# A minibinder against a bacterial hydrogenase maturation protease

A phenylalanine stands on one of the helices of this bacterial hydrogenase maturation protease, amid aliphatic side chains and a few charged ones. A 72-residue minibinder meets this surface with a helix and two strands. All structures and binding outcomes here are computed predictions, not measurements.

Target sequence: MKKSIVCIGSIWITEDMAGLQVYKRLQDTEHPRTVEVFFGGLSGLNLLPFLEQGGRVVFVDNVKGFAAPGRVVVLDQSQVIASRELRHYGHGAGLPFLLTVLPEVCTGTMPREIFLVGIEEKFTSESVQEAACLSLQIAENGRCCHGKEL

Starting binder: GPEILPEVIPGPEKVTVKVFLFDKKENKWILKQLDIPLDPNISDEENDEMVMRKMKKWVIKVVQKWKAKMAQ

The two are predicted to dock like this:
């Protein structure tokens, strides 16, 4: 089963740099060779190829409105689709929109699992490290629900 | 596979959706565009839902037709 991490962000826009920072941290850290790590650039339909090769895909990005600033959150596919960002038409065809249309536009193998590891608003060295660790854990093993609800 | 670059441009009277498609056989970009007029007689939330619905339908058709064309 293919296991990939796709970091989302811009090298040109400071406020979109959480994904880039996590990508850099993952490149500097020894990690399982069974997990491929990519920098996917900006969030949008350009990410479609990452979603056409089956397996498990973990996106990493900035998020807003899920937790206190500086926190790291984990969202599954349905939670990403339900996010309010899709409803603000100044924010267009981002990841939530792509996941919404994915069943209709996918011409390869749909992933079995899709997750987003989000850093709420501003990143710190600690949140980047936490997001890097979580993305690796989830990419390798999926989201563990062992005996814990909520 | 094809390179697809979406852009959404909000405005006071309409939302413009652009999809740029790279034709590797002709080595050129092709632009597809949809203008979605806003309804001044409904709420902003109702307009948002209408725009999302229309954009979703249109983007699906554009991407499906493009992929079918490029598979030939």
């Amino acid at each position: 089963m293919k296991k990939s991490i796709v970091c989302i962000g811009s090298i040109w826009i400071t406020e979109d740099m959480a994904g880039l920072q996590v990508y850099k941290r993952l490149q500097d850290t020894e990690h399982p060779r069974t997990v491929e790590v990519f920098f996917g650039g900006l969030s949008g339909l350009n990410l479609l190829p990452f979603l056409e090769q089956g397996g498990r895909v973990v996106f990493v990005d900035n998020v807003k409105g899920f937790a206190a600033p500086g926190r790291v959150v984990v969202l599954d596919q349905s939670q990403v689709i339900a996010s309010r960002e899709l409803r603000h038409y100044g924010h267009g065809a981002g990841l939530p929109f792509l996941l919404t249309v994915l069943p209709e536009v996918c011409t390869g193998t749909m992933p079995r699992e899709i997750f987003l590891v989000g850093i709420e608003e501003k990143f710190t060295s600690e949140s980047v490290q936490e997001a890097a660790c979580l993305s690796l854990q989830i990419a390798e093993n999926g989201r563990c629900c062992h005996g814990k609800e909520l | 596979g094809p390179e697809i670059l979406p852009e959404v441009i909000p405005g006071p009277e309409k939302v413009t959706v652009k999809v740029f498609l790279f034709d590797k056989k002709e080595n050129k970009w092709i632009l597809k565009q949809l203008d979605i007029p806003l309804d001044p007689n409904i709420s902003d939330e109702e307009n948002d839902e209408m725009v999302m619905r229309k954009m979703k339908k249109w983007v699906i058709k554009v991407v499906q037709k493009w992929k079918a064309k490029m598979a030939q």

The binder's helix runs past the target's Phe97, Val101, Glu104 and Val105, while its first strand crosses the target's Leu45. Each round swaps binder residues in the current lead, the best design so far, which is initially the starting binder.

## 1. Positions 15, 49, 52 and 67

Incorporating isoleucine in place of Val15, leucine in place of Glu49, arginine in place of Met52 and glutamine in place of Lys67 is predicted to reduce affinity sharply. No reliable binding arrangement emerges. In the lead, helix residue Met52 touches the target's Leu86 and Phe97, while Lys67 forms a salt bridge with the target's Glu52 and hydrogen bonds to its Thr107 and Val105 backbone. Losing these may matter, but no swap can be singled out.

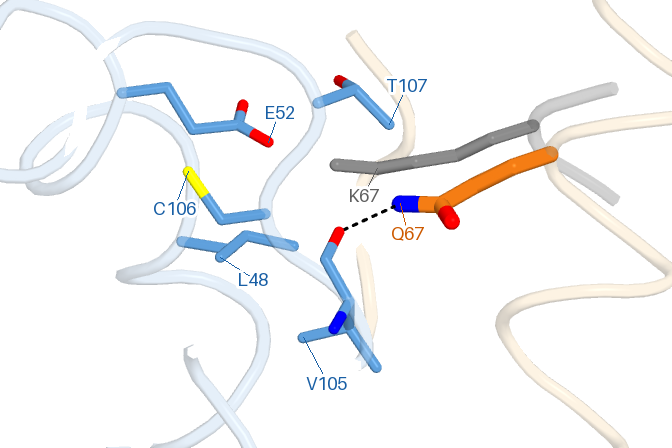
Glutamine (orange) in place of Lys67 (gray), with target residues including Glu52, Val105 and Thr107 in blue. The close-ups each come from a single predicted structure, whose polar contacts are dashed; the text follows the consensus of the predictions, so the two can differ.

## 2. Position 47

With glutamine in place of Asn47, the modeled interface is plausibly as stable as before. Either amide only grazes the target's Tyr89 from the helix, so the added length seems to offer nothing. The lead stands.

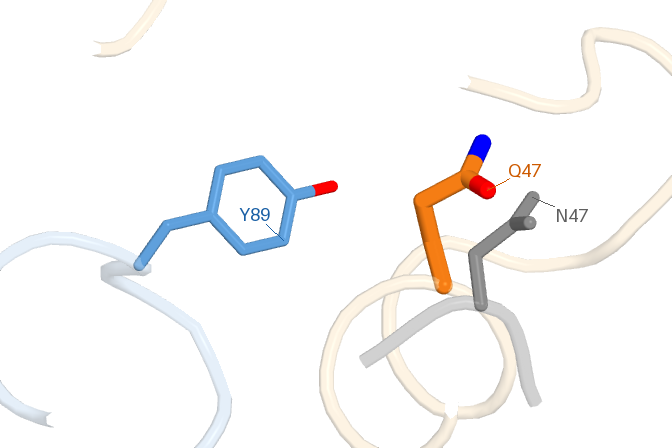
Glutamine in place of Asn47, with the target's Tyr89.

## 3. Position 10

The variant with glutamate in place of Pro10 looks, by prediction, neither better nor worse than the current lead. This first-strand position keeps the target's Gly90 but lets go of its Tyr89, suggesting that this contact is dispensable. The swap is not kept.

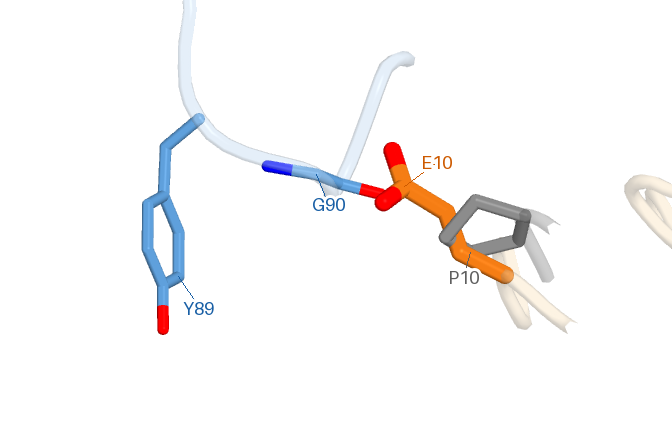
Glutamate in place of Pro10, with the target's Tyr89 and Gly90.

## 4. Positions 38, 44, 52 and 67

Think of phenylalanine in place of Leu38, leucine in place of Asp44, isoleucine in place of Met52 and leucine in place of Lys67 as a large predicted downgrade to binding. The complex cannot be modeled with confidence. Binder positions 38 and 44 had little or no contact, so suspicion falls on 52 and 67, where leucine cannot reproduce lysine's polar bonds.

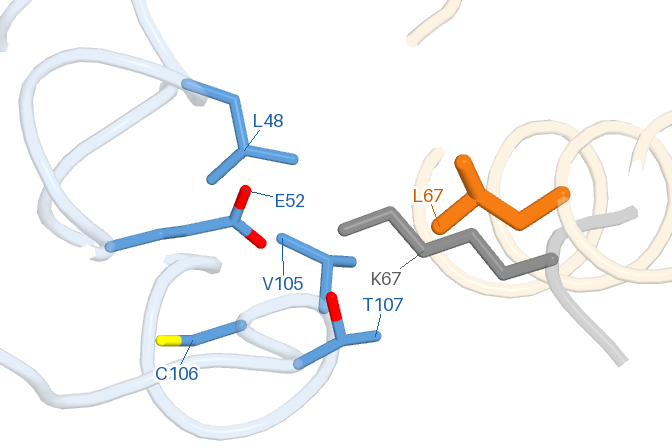
Leucine in place of Lys67, with the target's Glu52, Val105 and Thr107.

## 5. Positions 6, 48, 55 and 60

Here the binder carries phenylalanine in place of Pro6, tryptophan in place of Asp48 and of Met55, and histidine in place of Ile60, and is expected to underperform the current lead in binding. Both tryptophans, on the helix, reach the target's Phe97, but the binder shifts, and its Ile4 leaves the target's Leu45. The bulky rings may gain contacts at the expense of the original fit.

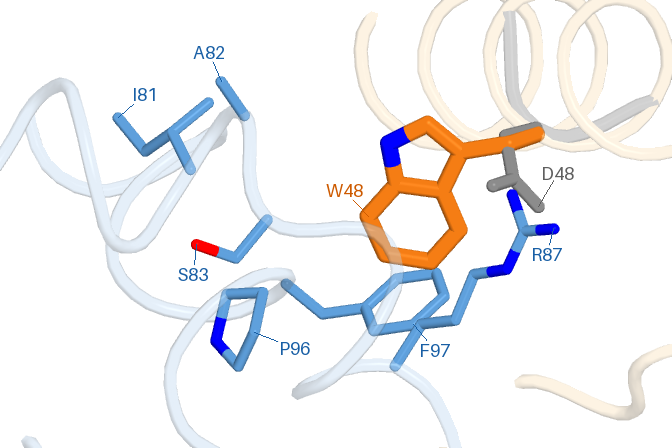
Tryptophan in place of Asp48, with the target's Arg87, Pro96 and Phe97 and the old binder superimposed on the new pose.

## 6. Position 60

Incorporating histidine in place of Ile60 alone is predicted to reduce affinity. Isoleucine lies against the target's Val101 and Glu104. Histidine hydrogen-bonds to that glutamate but leaves the valine, and the binder sits differently. The polar bond apparently does not repay the lost nonpolar fit.

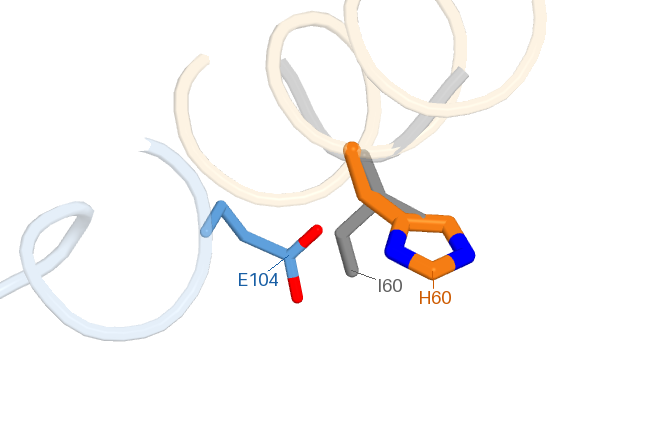
Histidine in place of Ile60, with the target's Glu104 and the old binder superimposed on the new pose.

## 7. Position 60

With phenylalanine in place of Ile60, the modeled interface is plausibly far less stable. No dependable placement is found. Since phenylalanine is also nonpolar, the space beside the target's Val101 probably selects for shape as well.

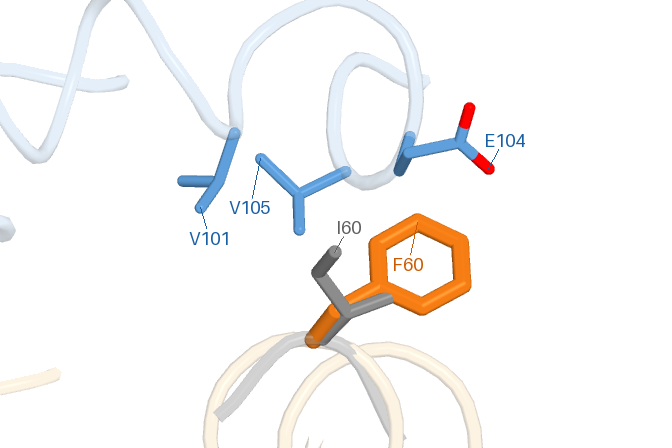
Phenylalanine in place of Ile60, superimposed on the earlier pose, with the target's Val101, Glu104 and Val105.

## 8. Position 45

The variant with asparagine in place of Glu45 looks like the current lead's equal in predicted binding. This helix glutamate only brushes the target's Arg87, and asparagine makes no lasting contact. The charge seems to contribute little, and the lead is unchanged.

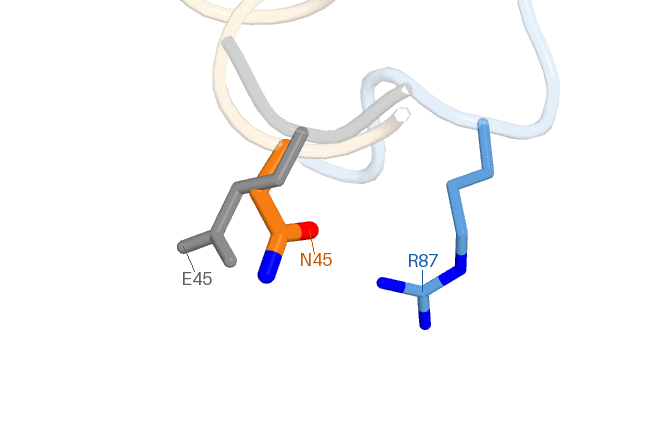
Asparagine in place of the binder's Glu45, with the target's Arg87.

## 9. Position 6

Think of methionine in place of Pro6 as a large predicted upgrade to binding. Proline touches the target's Leu45 and Ala93, whereas methionine reaches from the strand to both Leu45 and Phe97. The binder's Val8 also gains a backbone hydrogen bond with the target's Gly90, although Val15 and Asp48 release the target's Tyr89. A long, flexible side chain likely fills this hydrophobic patch better. The variant becomes the current lead.

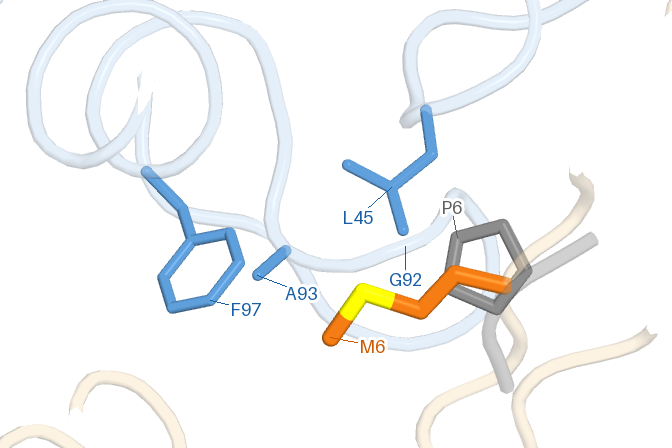
Methionine in place of Pro6, with the target's Leu45, Ala93 and Phe97.

## 10. Positions 5, 49, 56 and 70

Here the binder carries phenylalanine in place of Leu5, alanine in place of Glu49, arginine in place of Lys56 and glutamine in place of Met70, and is expected to outperform the current lead in binding. On the helix, lysine touches only the target's Thr100. Arginine lies along its Phe97 and Val101 and hydrogen-bonds to the Thr100 backbone. The other three positions make little or no contact, making arginine the likeliest contributor, though it is not tested alone. All four swaps are carried forward.

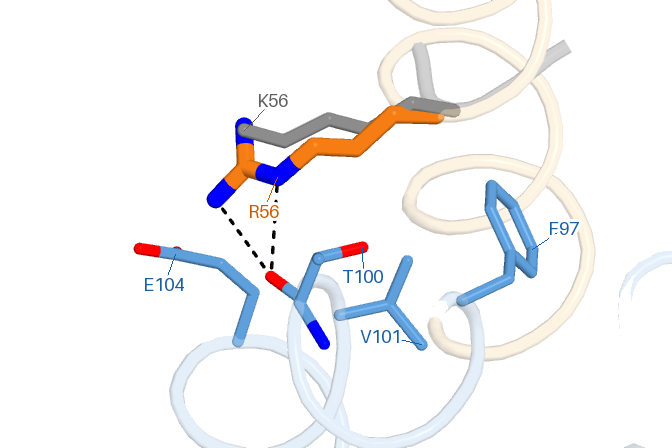
Arginine in place of Lys56, with the target's Phe97, Thr100 and Val101.

## 11. Position 67

Incorporating glutamate in place of Lys67 is predicted to reduce affinity greatly. Contact with the target's Thr107 survives, but the hydrogen bonds vanish, and the salt bridge to the target's Glu52 gives way to neighboring negative charges. This argues for a positive hydrogen-bond donor here.

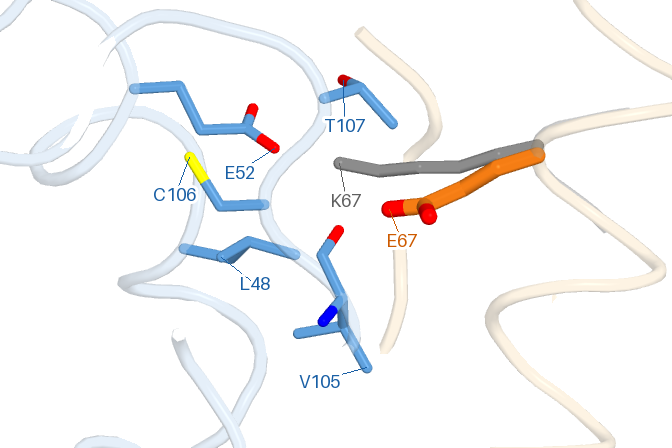
Glutamate in place of Lys67, with the target's Glu52, Val105 and Thr107.

## 12. Positions 4, 55, 59 and 63

With alanine in place of Ile4, lysine in place of Met55, leucine in place of Val59 and alanine in place of Val63, the modeled interface is plausibly much less stable. No convincing complex forms. The original residues cover the target's Leu45, Phe97 and Val105, so shrinking two and charging another probably disrupts the hydrophobic center.

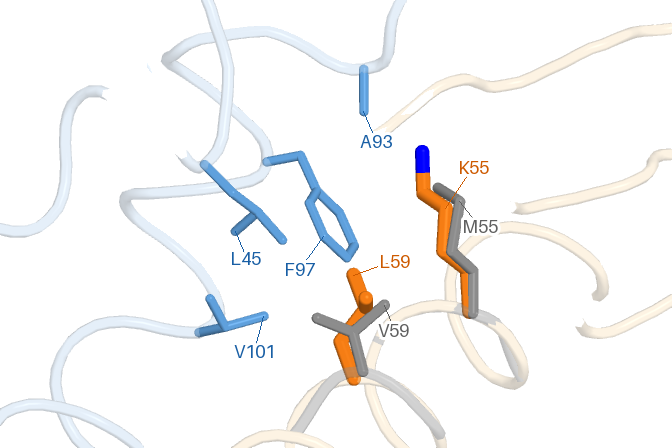
Lysine in place of Met55 and leucine in place of Val59, superimposed on the earlier pose, with the target's Leu45 and Phe97.

## 13. Position 8

The variant with leucine in place of Val8 looks neither stronger nor weaker than the current lead in predicted binding. This strand position trades the target's Ala93 for its Tyr89 and Gly92, a loop that seems to accept either side chain. Valine stays.

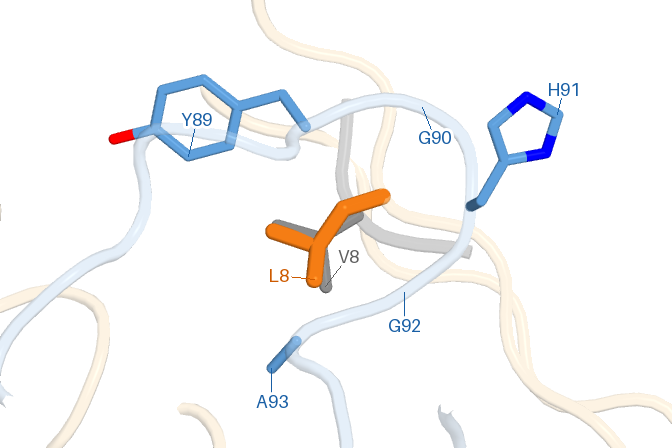
Leucine in place of Val8, with the target's Tyr89, Gly92 and Ala93.

## 14. Positions 4, 5, 59 and 64

Think of threonine in place of Ile4, serine in place of Phe5, isoleucine in place of Val59 and arginine in place of Gln64 as a predicted downgrade to binding. On the helix, Ile59 adds the target's Val101 and Arg64 forms a salt bridge with its Glu104. On the strand, Thr4 hydrogen-bonds to the target's Leu45 backbone but loses isoleucine's packing there and its backbone bond with the target's Asn46. Those losses may outweigh the gains.

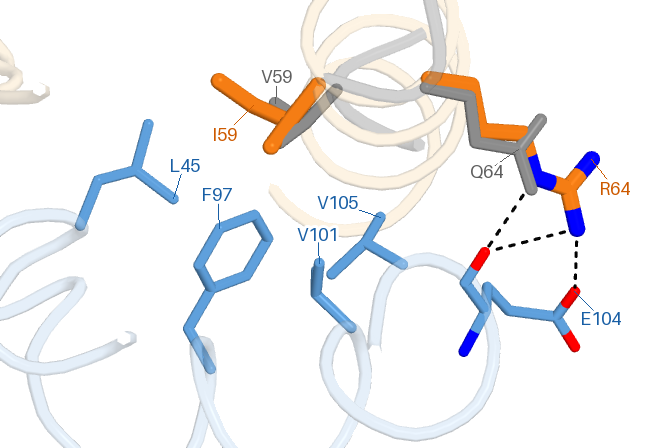
Isoleucine in place of Val59 and arginine in place of Gln64, with the target's Leu45, Phe97, Val101 and Glu104.

## 15. Positions 4, 56, 60 and 63

Here the binder carries leucine in place of Ile4, glutamate in place of Arg56, arginine in place of Ile60 and glycine in place of Val63, and is expected to bind far less well than the current lead. Glu56 and Arg60 form salt bridges with the target's Arg84 and Glu104, respectively. However, the binder shifts, and its positions 4, 19 and 59 all leave the target's Leu45. Exposed ion pairs appear to be poor compensation for nonpolar packing.

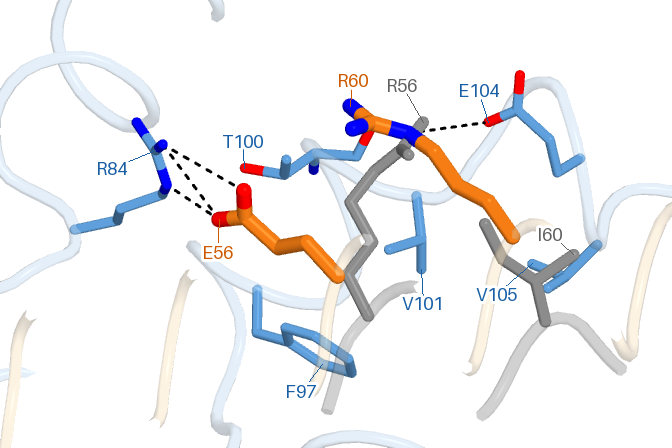
Glutamate in place of Arg56 and arginine in place of Ile60, with the target's Arg84, Val101 and Glu104.

## 16. Positions 19, 55, 56 and 60

Incorporating proline in place of Val19, leucine in place of Met55, tryptophan in place of Arg56 and alanine in place of Ile60 is predicted to reduce affinity severely. Tryptophan finds a broad nonpolar surface on the target, including Leu45 and Phe97. Yet Leu55 leaves that phenylalanine, Ala60 scarcely reaches the target, and Pro19, on the second strand, only skims Leu45. One large ring seemingly cannot replace several fitted contacts.

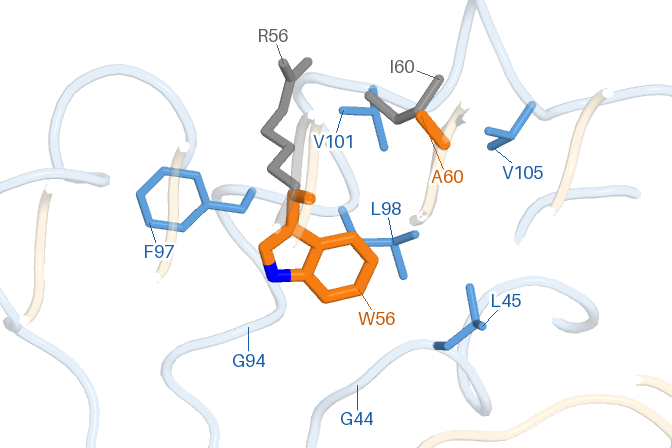
Tryptophan in place of Arg56 and alanine in place of Ile60, with the target's Leu45, Phe97 and Val101 and the old binder superimposed on the new pose.

## 17. Positions 2, 5, 56 and 67

With alanine in place of Pro2, methionine in place of Phe5, lysine in place of Arg56 and proline in place of Lys67, the modeled interface is plausibly less stable. Positions 2 and 5 are marginal before and after. Lys56 retreats to the target's Thr100, and Pro67, a poor helix former, loses all of lysine's contacts. Either change could contribute.

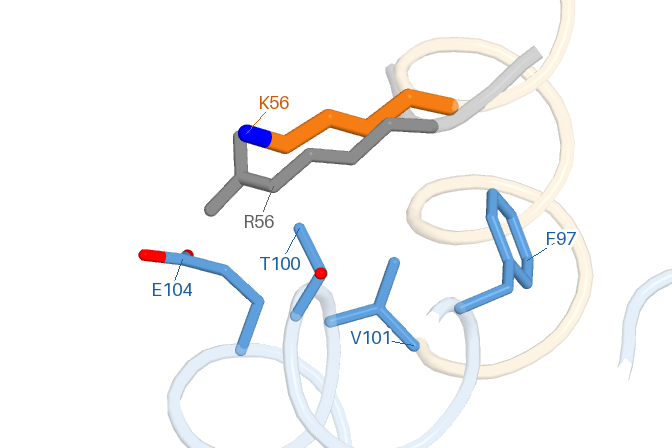
Lysine in place of Arg56, with the target's Phe97, Thr100 and Val101.

## 18. Positions 2, 4, 8 and 60

The variant with glutamate in place of Pro2, asparagine in place of Ile4, proline in place of Val8 and leucine in place of Ile60 looks, by prediction, like a much worse binder than the current lead. Asn4 and Pro8 detach, Leu60 keeps only the target's Glu104, and the shifted binder withdraws Met6 from the target's Leu45 and Phe97. New backbone bonds from the second strand apparently cannot offset this.

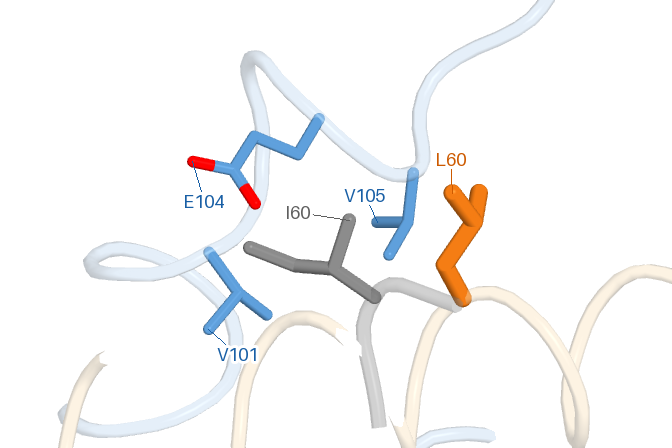
Leucine in place of Ile60, with the target's Val101, Glu104 and Val105.

## 19. Position 60

Think of glutamine in place of Ile60 as a large predicted downgrade to binding. Glutamine still touches the target's Val101 and Glu104 but loses its Val105, and the binder's Arg56 gives up its backbone bond to the target's Thr100. As with histidine and phenylalanine, the likely problem is failure to match isoleucine's compact, nonpolar shape.

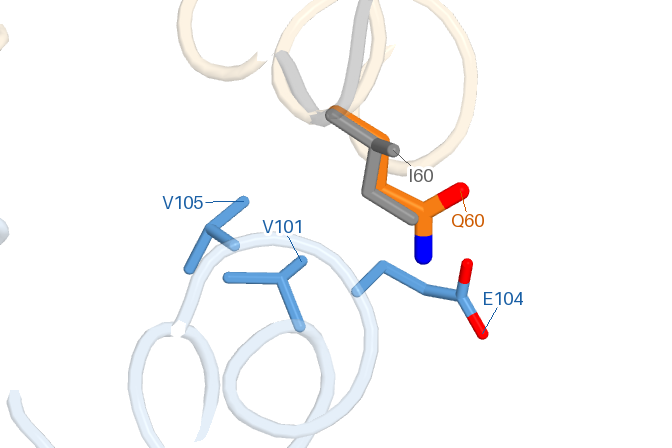
Glutamine in place of Ile60, with the target's Val101, Glu104 and Val105.

## What this target wants

The best design is the lead from round 10, carrying Phe5, Met6, Ala49, Arg56 and Gln70. It has a confidently modeled interface and is predicted to bind far better than the starting binder.

Final binder: GPEIFMEVIPGPEKVTVKVFLFDKKENKWILKQLDIPLDPNISDEENDAMVMRKMRKWVIKVVQKWKAKQAQ

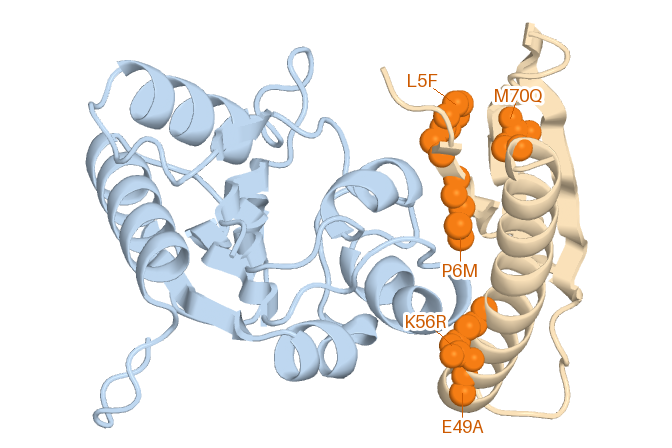
The whole final complex, with the target pale blue, the binder pale orange and side chains that differ from the start as orange spheres.

The predictions favor closely fitted nonpolar side chains over the target's Leu45, Phe97, Val101 and Val105. The binder's strands supply Ile4, Met6 and Val19, and its helix supplies Met52, Met55, Val59, Ile60 and Val63. Single swaps support flexible methionine at 6 and branched isoleucine at 60, while the others are tested only in groups.

Around this center, the predictions favor lysine at 67, facing the target's Glu52, and probably arginine at 56, lying along the target's Phe97 and bonding to its Thr100 backbone. Binder positions 8, 10, 45 and 47 tolerate the single swaps tried. The models argue against a negative charge at 67, polar or aromatic residues at 60, and trading central packing for extra salt bridges or bulky rings.